The target is protein adenylyltransferase from unclassified Candidatus Bathyarchaeota.

Target sequence: MKTEFFASSLRRRVAREAALLLYTMQEKEFKQAKKRAAKILGLRIMPTNLEVAEELDSIADEYEGVERKKRLIYMRKEALEIMKSLREFNPRLIGSVWRGTANKHSDIDIVVFSQNKDSVIDILHRKGFTIARKEYTPATKDGSNEVLHIFISLPSGDEAEIVIKDLEDMHGEERCEIYGDQKRGLSINELSEILKTNPLQRFLPEKRRI

Starting minibinder sequence: SMTEDELFEKAQEIHRRLLRAILAGDEADKREAMRELREVVRASERAELRRETEEGWEEELRRRQ

Backbone model:
């Protein structure tokens, strides 16, 4: 389609308004933010989630400035400490802290793999983490099991979400609804390495990872 | 009248103002910025329509050779 230039101006404005709704916490979900943004602007144009994410990144840079980079490094260090405590569950850092797109509202997102959800809870308690809440969601396709989401509060005031998946899902190919790539994340060793060599490294798909 | 690039830059400026008004709880400035943003969106629609019309005419001319 050769409409990318023409549509990008108006579609980008819907994307920017949707990103503003997300950044100001007026909306929490990309789908609803896009619908509301289009209605607010009186346009019948729907941006992609990627376009919204790019505008959100831009808004965060403009508003947070240098502090954004300091916060990313800090959150990555907090994530590493949580992951070390959960080492036996093959933890992976995912989400915006992995990607390097975290903003002032971002939480730390970690996936662990265990056949026993209570073991994860027990280790978090024994390691002294404060569990703020737990939520169960159905497994996506089969409904064959439940996914447990544990939310912990850190001394810094940051929050971390730990998602417990079955061991069989450790090699799954879950794709990102925003970027379209696999949600690979970072292992303990990978996160340790980037914190030594390039603590601001971004993990975004396609040709430009820099 | 403003070019598409000038309209784009104006919309970005208004949007930054809108962000700050929302975070500050300034409802009067929020409404003002939103009104200005809608006006710029309307101008952008007109500018886009003019460009599309010109391109459609150029395409028609190529076909009529």
């Amino acid at each position: 389609m050769k409409t990318e230039f023409f549509a990008s101006s108006l579609r980008r404005r819907v994307a920017r308004e949707a990103a503003l709704l997300l950044y100001t916490m007026q909306e929490k979900e990309f789908k609803q933010a896009k619908k509301r943004a289009a209605k607010i602007l009186g346009l019948r144009i729907m941006p992609t989630n990627l376009e919204v994410a790019e505008e959100l990144d831009s808004i965060a840079d403009e508003y947070e400035g240098v502090e954004r980079k300091k916060r990313l490094i800090y959150m990555r260090k907090e994530a590493l400490e949580i992951m070390k405590s959960l080492r036996e569950f093959n933890p992976r850092l995912i989400g915006s802290v992995w990607r390097g797109t975290a903003n002032k509202h971002s939480d730390i997102d970690i996936v662990v793999f265990s056949q026993n959800k209570d073991s994860v809870i027990d280790i978090l308690h024994r390691k002294g983490f404060t569990i703020a809440r737990k939520e169960y969601t159905p497994a996506t396709k089969d409904g064959s099991n439940e996914v447990l989401h544990i939310f912990i509060s850190l001394p810094s005031g940051d929050e971390a979400e730990i998602v417990i998946k079955d061991l069989e899902d450790m090699h799954g190919e879950e794709r990102c609804e925003i970027y379209g790539d696999q949600k690979r994340g970072l292992s303990i060793n990978e996160l340790s390495e980037i914190l030594k060599t390039n603590p601001l490294q971004r993990f975004l798909p396609e040709k430009r990872r820099i | 009248s403003m070019t598409e690039d000038e309209l784009f830059e104006k919309a970005q400026e208004i949007h930054r103002r809108l962000l700050r008004a929302i975070l500050a709880g300034d409802e009067a400035d929020k409404r003002e910025a939103m009104r200005e943003l809608r006006e710029v969106v309307r101008a952008s629609e007109r500018a886009e329509l003019r460009r599309e019309t010109e391109e459609g005419w150029e395409e028609e001319l190529r076909r009529r050779q």

All structures and binding effects described here are computed predictions, not measurements.

## Trial 1: A11Q

With A11Q, in the binder's first helix, predicted affinity decreases. The alanine rests against target R13, whereas the glutamine variant cannot be placed on the target with confidence. There may be room here for only a small side chain. The starting sequence remains the working design.

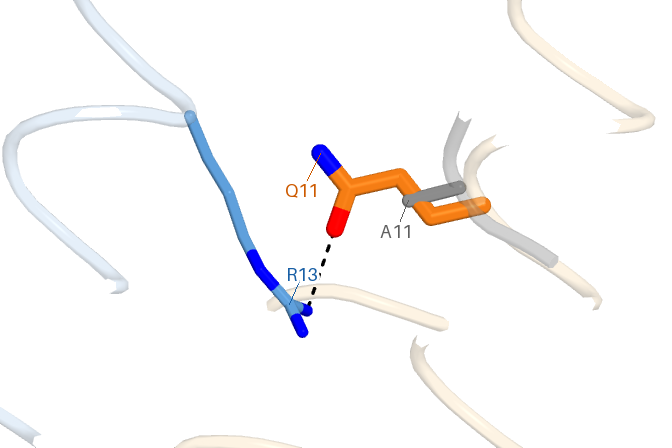
A11Q beside target R13, with the old side chain gray, the new one orange and target residues blue. Dashes in these pictures mark polar contacts in a single prediction; some don't hold up in repeat predictions, and the text doesn't count them.

## Trial 2: V41I and E45D

The second-helix pair V41I and E45D scores below the working design and is dropped. Binder V41 originally touches target L43, and binder E45 lies against target L10 and L43. The variant has no reliable modelled pose. Extra bulk at 41 or shorter reach at 45 could disturb this hydrophobic patch, but the trial cannot separate them.

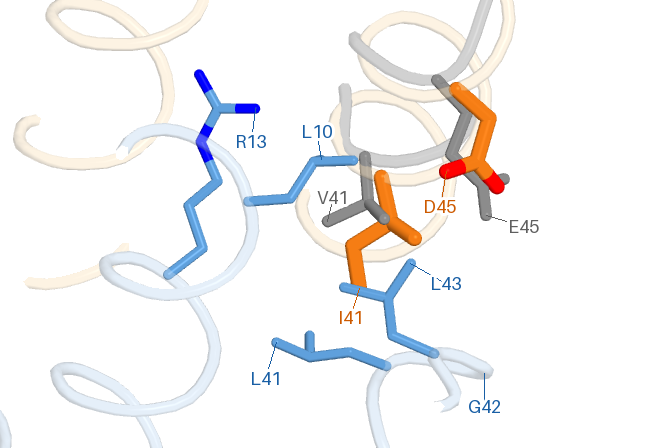
V41I and E45D overlaid on the earlier design's pose, near target L10, R13, L41 and L43.

## Trial 3: H15Q

The first-helix variant H15Q is predicted to bind far more tightly. Histidine hydrogen-bonds to target E17 and the backbone of target R16. Glutamine keeps a bond to E17 and bonds to both the side chain and backbone of target R13, while lying against target R16 and L20. Its flexible amide, both donor and acceptor, seems well suited to bridging opposite charges.

Nearby, binder Q12 shifts from target R16 to a hydrogen bond with target R13, and binder S44 loses its bond to that arginine. H15Q enters the working design.

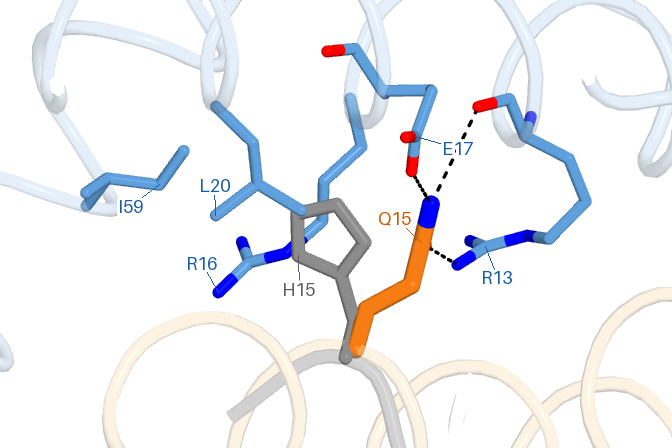
H15Q among target R13, R16, E17 and L20.

## Trial 4: F8D

Predicted affinity increases with F8D, early in the first helix. Phenylalanine leans on target R12, while aspartate forms a hydrogen bond with target S9 and a salt bridge with target R13. Binder Q12 also regains contact with target R16. An acid probably complements this arginine-rich stretch better than an aromatic ring does. The mutation is kept.

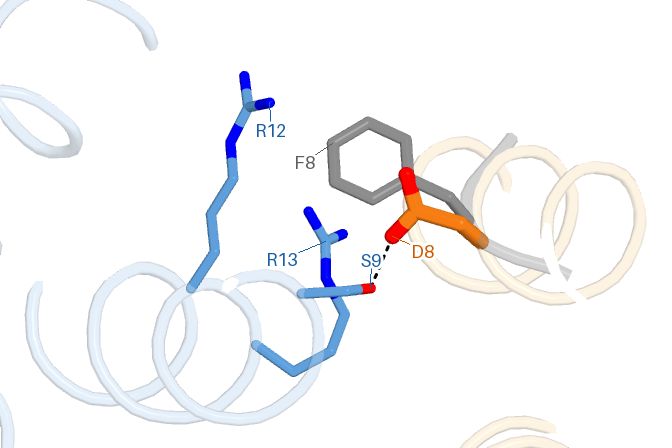
F8D with target S9, R12 and R13.

## Trial 5: R16M and R20K

Together, R16M and R20K in the first helix come out behind in the prediction, and neither is kept. Methionine still touches target E62 but cannot form the arginine's salt bridge. Binder position 20 merely trades a glancing contact with target E62 for one with Y63. Binder Q12 and Q15 also lose hydrogen bonds to target R13, which may explain the decline, though neither mutation can be singled out.

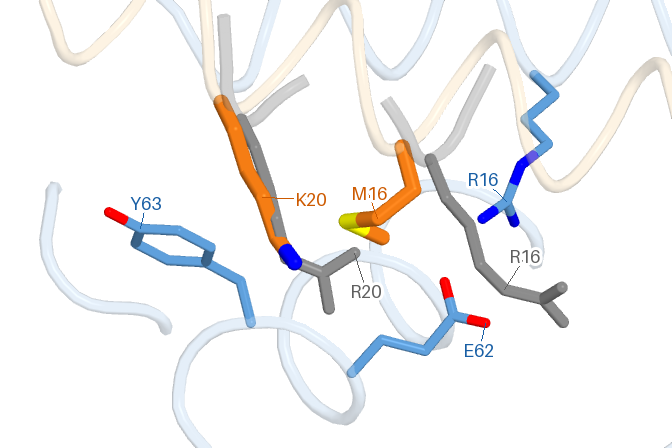
Binder R16M and R20K near target R16, E62 and Y63.

## Trial 6: Q15D

The Q15D variant is predicted to bind more weakly. Aspartate makes salt bridges with target R13 and R16, but gives up glutamine's hydrogen bonds and puts a negative charge beside target E17. Binder Q12 also loses its hold on both arginines. The repulsion and the broken network apparently outweigh the new charge pairs, so Q15 stays.

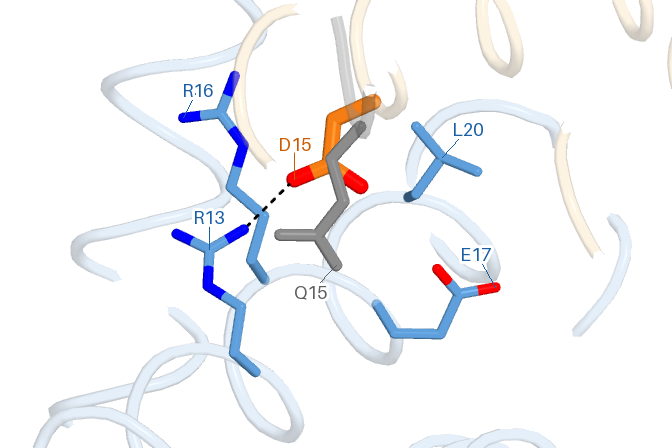
Q15D among target R13, R16, E17 and L20.

## Trial 7: E54G

E54G leaves predicted binding essentially unchanged. Neither residue at this binder loop position makes a lasting contact with the target, which fits the result. The working design retains E54.

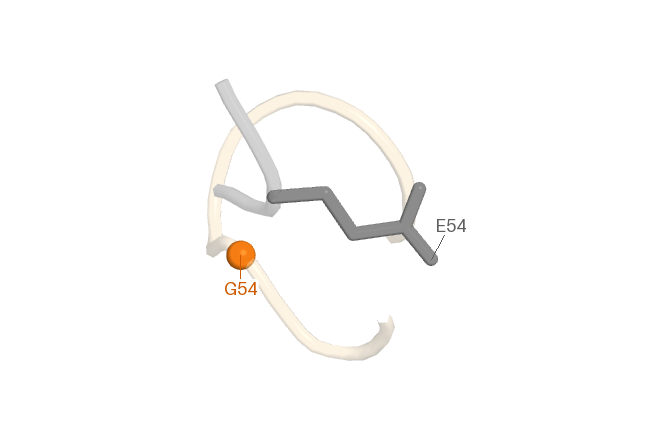
E54G, with no target residue close enough to show.

## Trial 8: S44L and E54G

Combining S44L with E54G scores above the working design. In the second helix, serine only grazes target F6 and L10, whereas leucine settles against target S9 and L10. Binder V41 gains contact with target L41, and binder Q15 loses contact with target L20.

Because E54G alone is neutral and still makes no stable contact, the gain probably comes from leucine covering more nonpolar surface. Both mutations are carried forward.

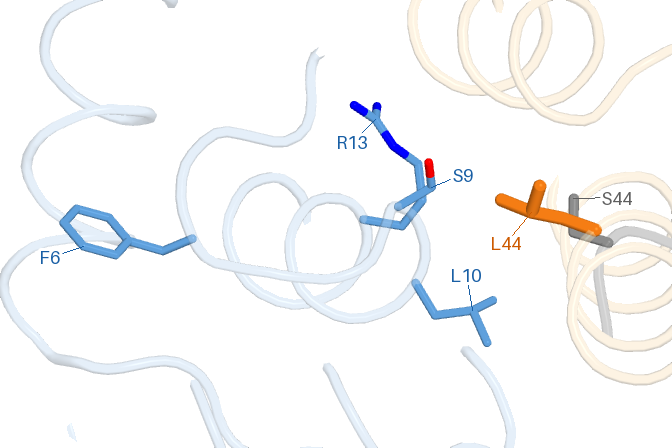
S44L with target F6, S9, L10 and R13.

## Trial 9: L37Y

Predicted affinity decreases sharply with L37Y, in the second helix. Leucine sits against target L41, and tyrosine keeps that contact while also reaching target R13. That arginine loses its salt bridge to binder D8 and its hydrogen bond to binder Q12. New bonds from binder D8 to target S9 and from binder Q15 to target R16 do not compensate. The larger ring likely disrupts the polar network around R13, and L37 stays.

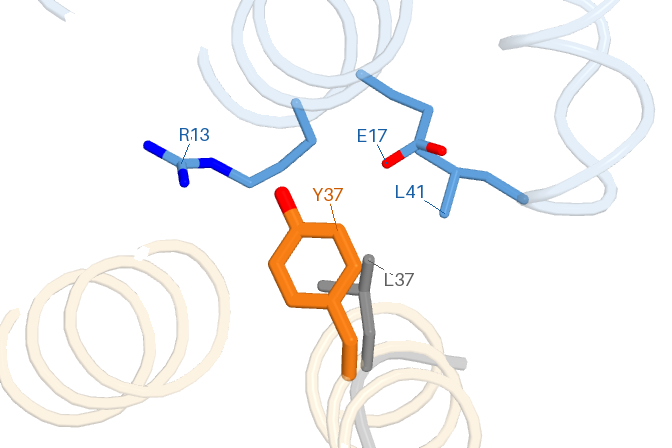
L37Y near target R13, E17 and L41.

## Trial 10: L18V

L18V, in the first helix, scores about level with the working design and is not adopted. Valine still reaches target L20. Binder D8 gains a salt bridge with target R12, while binder L23 and M34 lose touch with target T24 and I40, respectively. These shifts may offset one another.

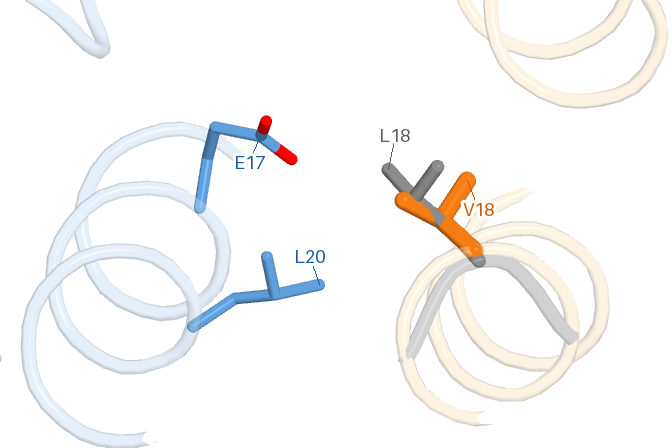
L18V beside target E17 and L20.

## Trial 11: K30R

The second-helix mutation K30R makes little difference to predicted affinity. Lysine only brushes target Q26, and arginine finds no steady partner, so the position appears peripheral. K30 is retained.

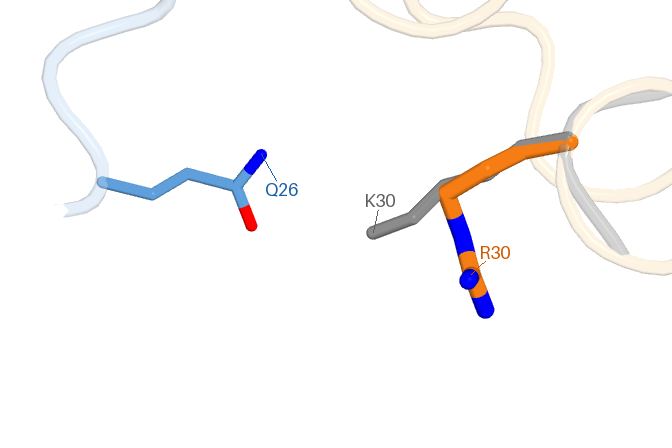
K30R near target Q26.

## Trial 12: M34L

With M34L, also in the second helix, the design is predicted to bind about as well. Methionine's packing against target I40 gives way to faint contacts with target E17 and I40, suggesting that a close fit here contributes little. The mutation is set aside.

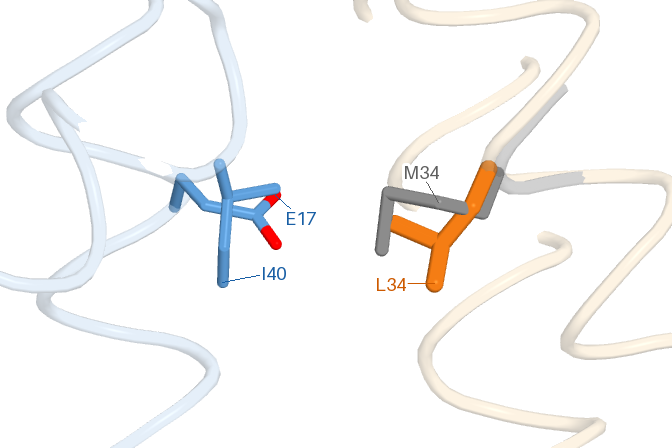
M34L with target E17 and I40.

## Trial 13: I22T

I22T, late in the first helix, comes out roughly even in the prediction. Isoleucine spans target L20 and T24, while the smaller, more polar threonine reaches only T24. Binder V41 also loses contact with target L41. The contacts do not explain why these losses are tolerated. I22 stays.

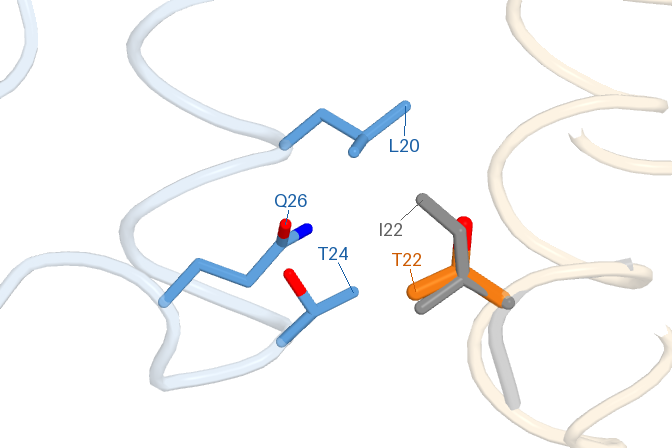
I22T near target L20, T24 and Q26.

## Trial 14: R16D

Predicted affinity holds steady under the charge reversal R16D. The binder's arginine pairs with target E62 but sits close to the like charge of target R16. Aspartate pairs with target R16 instead, and binder L19 loses contact with target Y63. Either charge finds a partner, which may explain the tie. The working design keeps its arginine.

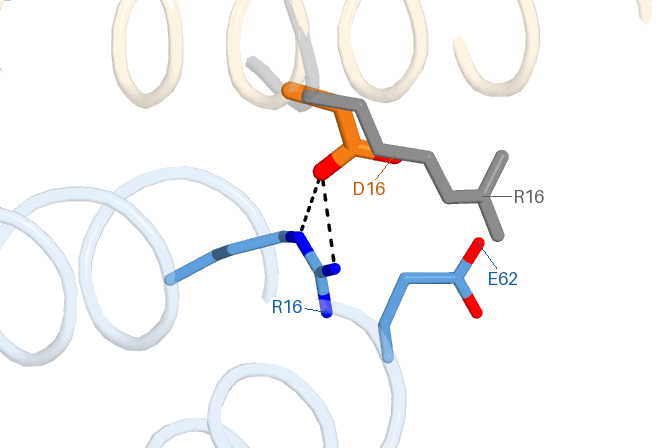
Binder R16D with target R16 and E62.

## Trial 15: S1G

S1G has no appreciable effect on predicted binding. The binder's N-terminal residue makes no persistent target contact as either serine or glycine, and the mutation is not kept.

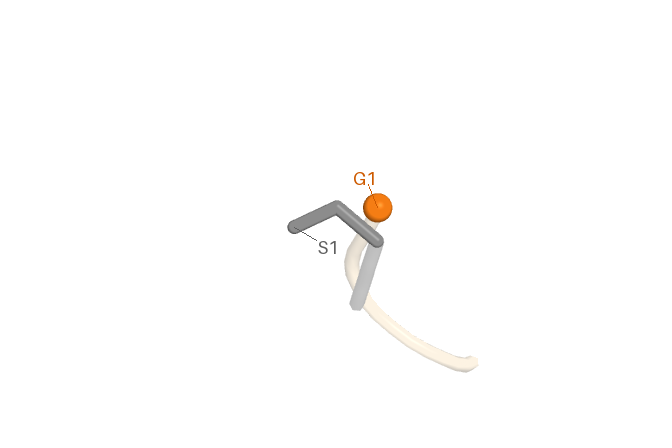
S1G, with no target residue near enough to draw.

## Trial 16: E45D

On its own, E45D scores about the same as the working design and is not adopted. Glutamate touches target L10, and aspartate touches both target L10 and L43. This tolerance makes V41I the likelier cause of the decline in trial 2, although the surrounding binder sequence now differs.

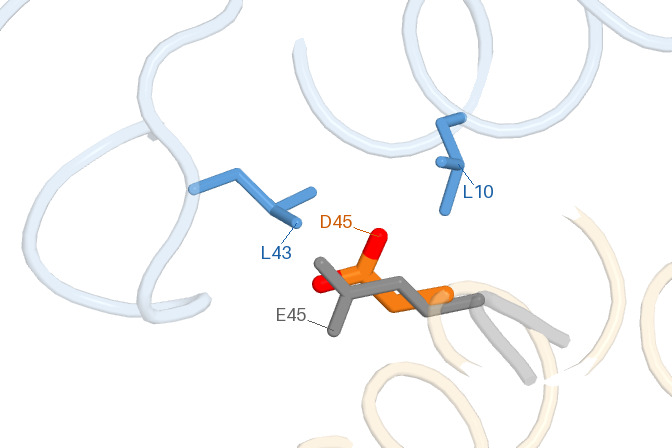
E45D beside target L10 and L43.

## The design and its target

The best design carries F8D, H15Q, S44L and E54G. It has a confidently modelled interface and is predicted to bind far better than the starting sequence.

Final sequence: SMTEDELDEKAQEIQRRLLRAILAGDEADKREAMRELREVVRALERAELRRETGEGWEEELRRRQ

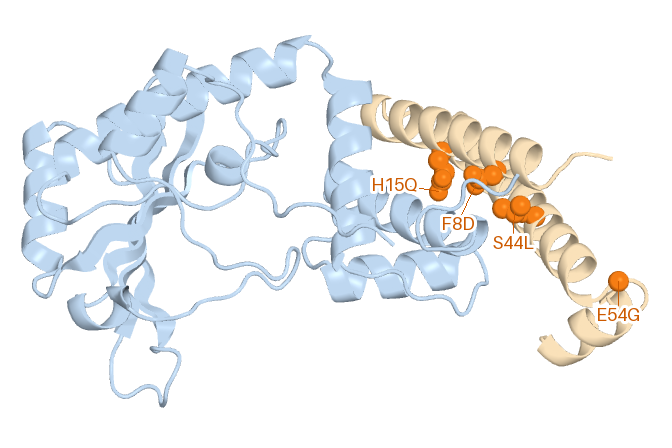
The final complex, with the target pale blue, the binder pale orange and side chains that differ from the start as orange spheres.

The predictions favor a polar network centered on target R13. On the binder, this means aspartate at 8, a small residue at 11, and glutamines at 12 and 15, with Q15 also bonding to target E17. The neutral amide at 15 gives the largest predicted gain.

Hydrophobic contacts flank this network. Binder L18, L19, I22 and L23 cover the target surface around L20, Y23, T24 and Y63, while binder L37, V41 and L44 meet target L41, L43 and L10. Leucine appears preferable to serine at 44. Binder positions 18, 22, 34 and 45 tolerate the modest changes tried, and 16 accepts either charge.

The predictions argue against glutamine at 11, an acid at 15, a bulky aromatic at 37, the R16M and R20K pair and, less certainly, extra bulk at 41. Above all, they favor preserving the bonds from the binder's first helix to target R13 and E17.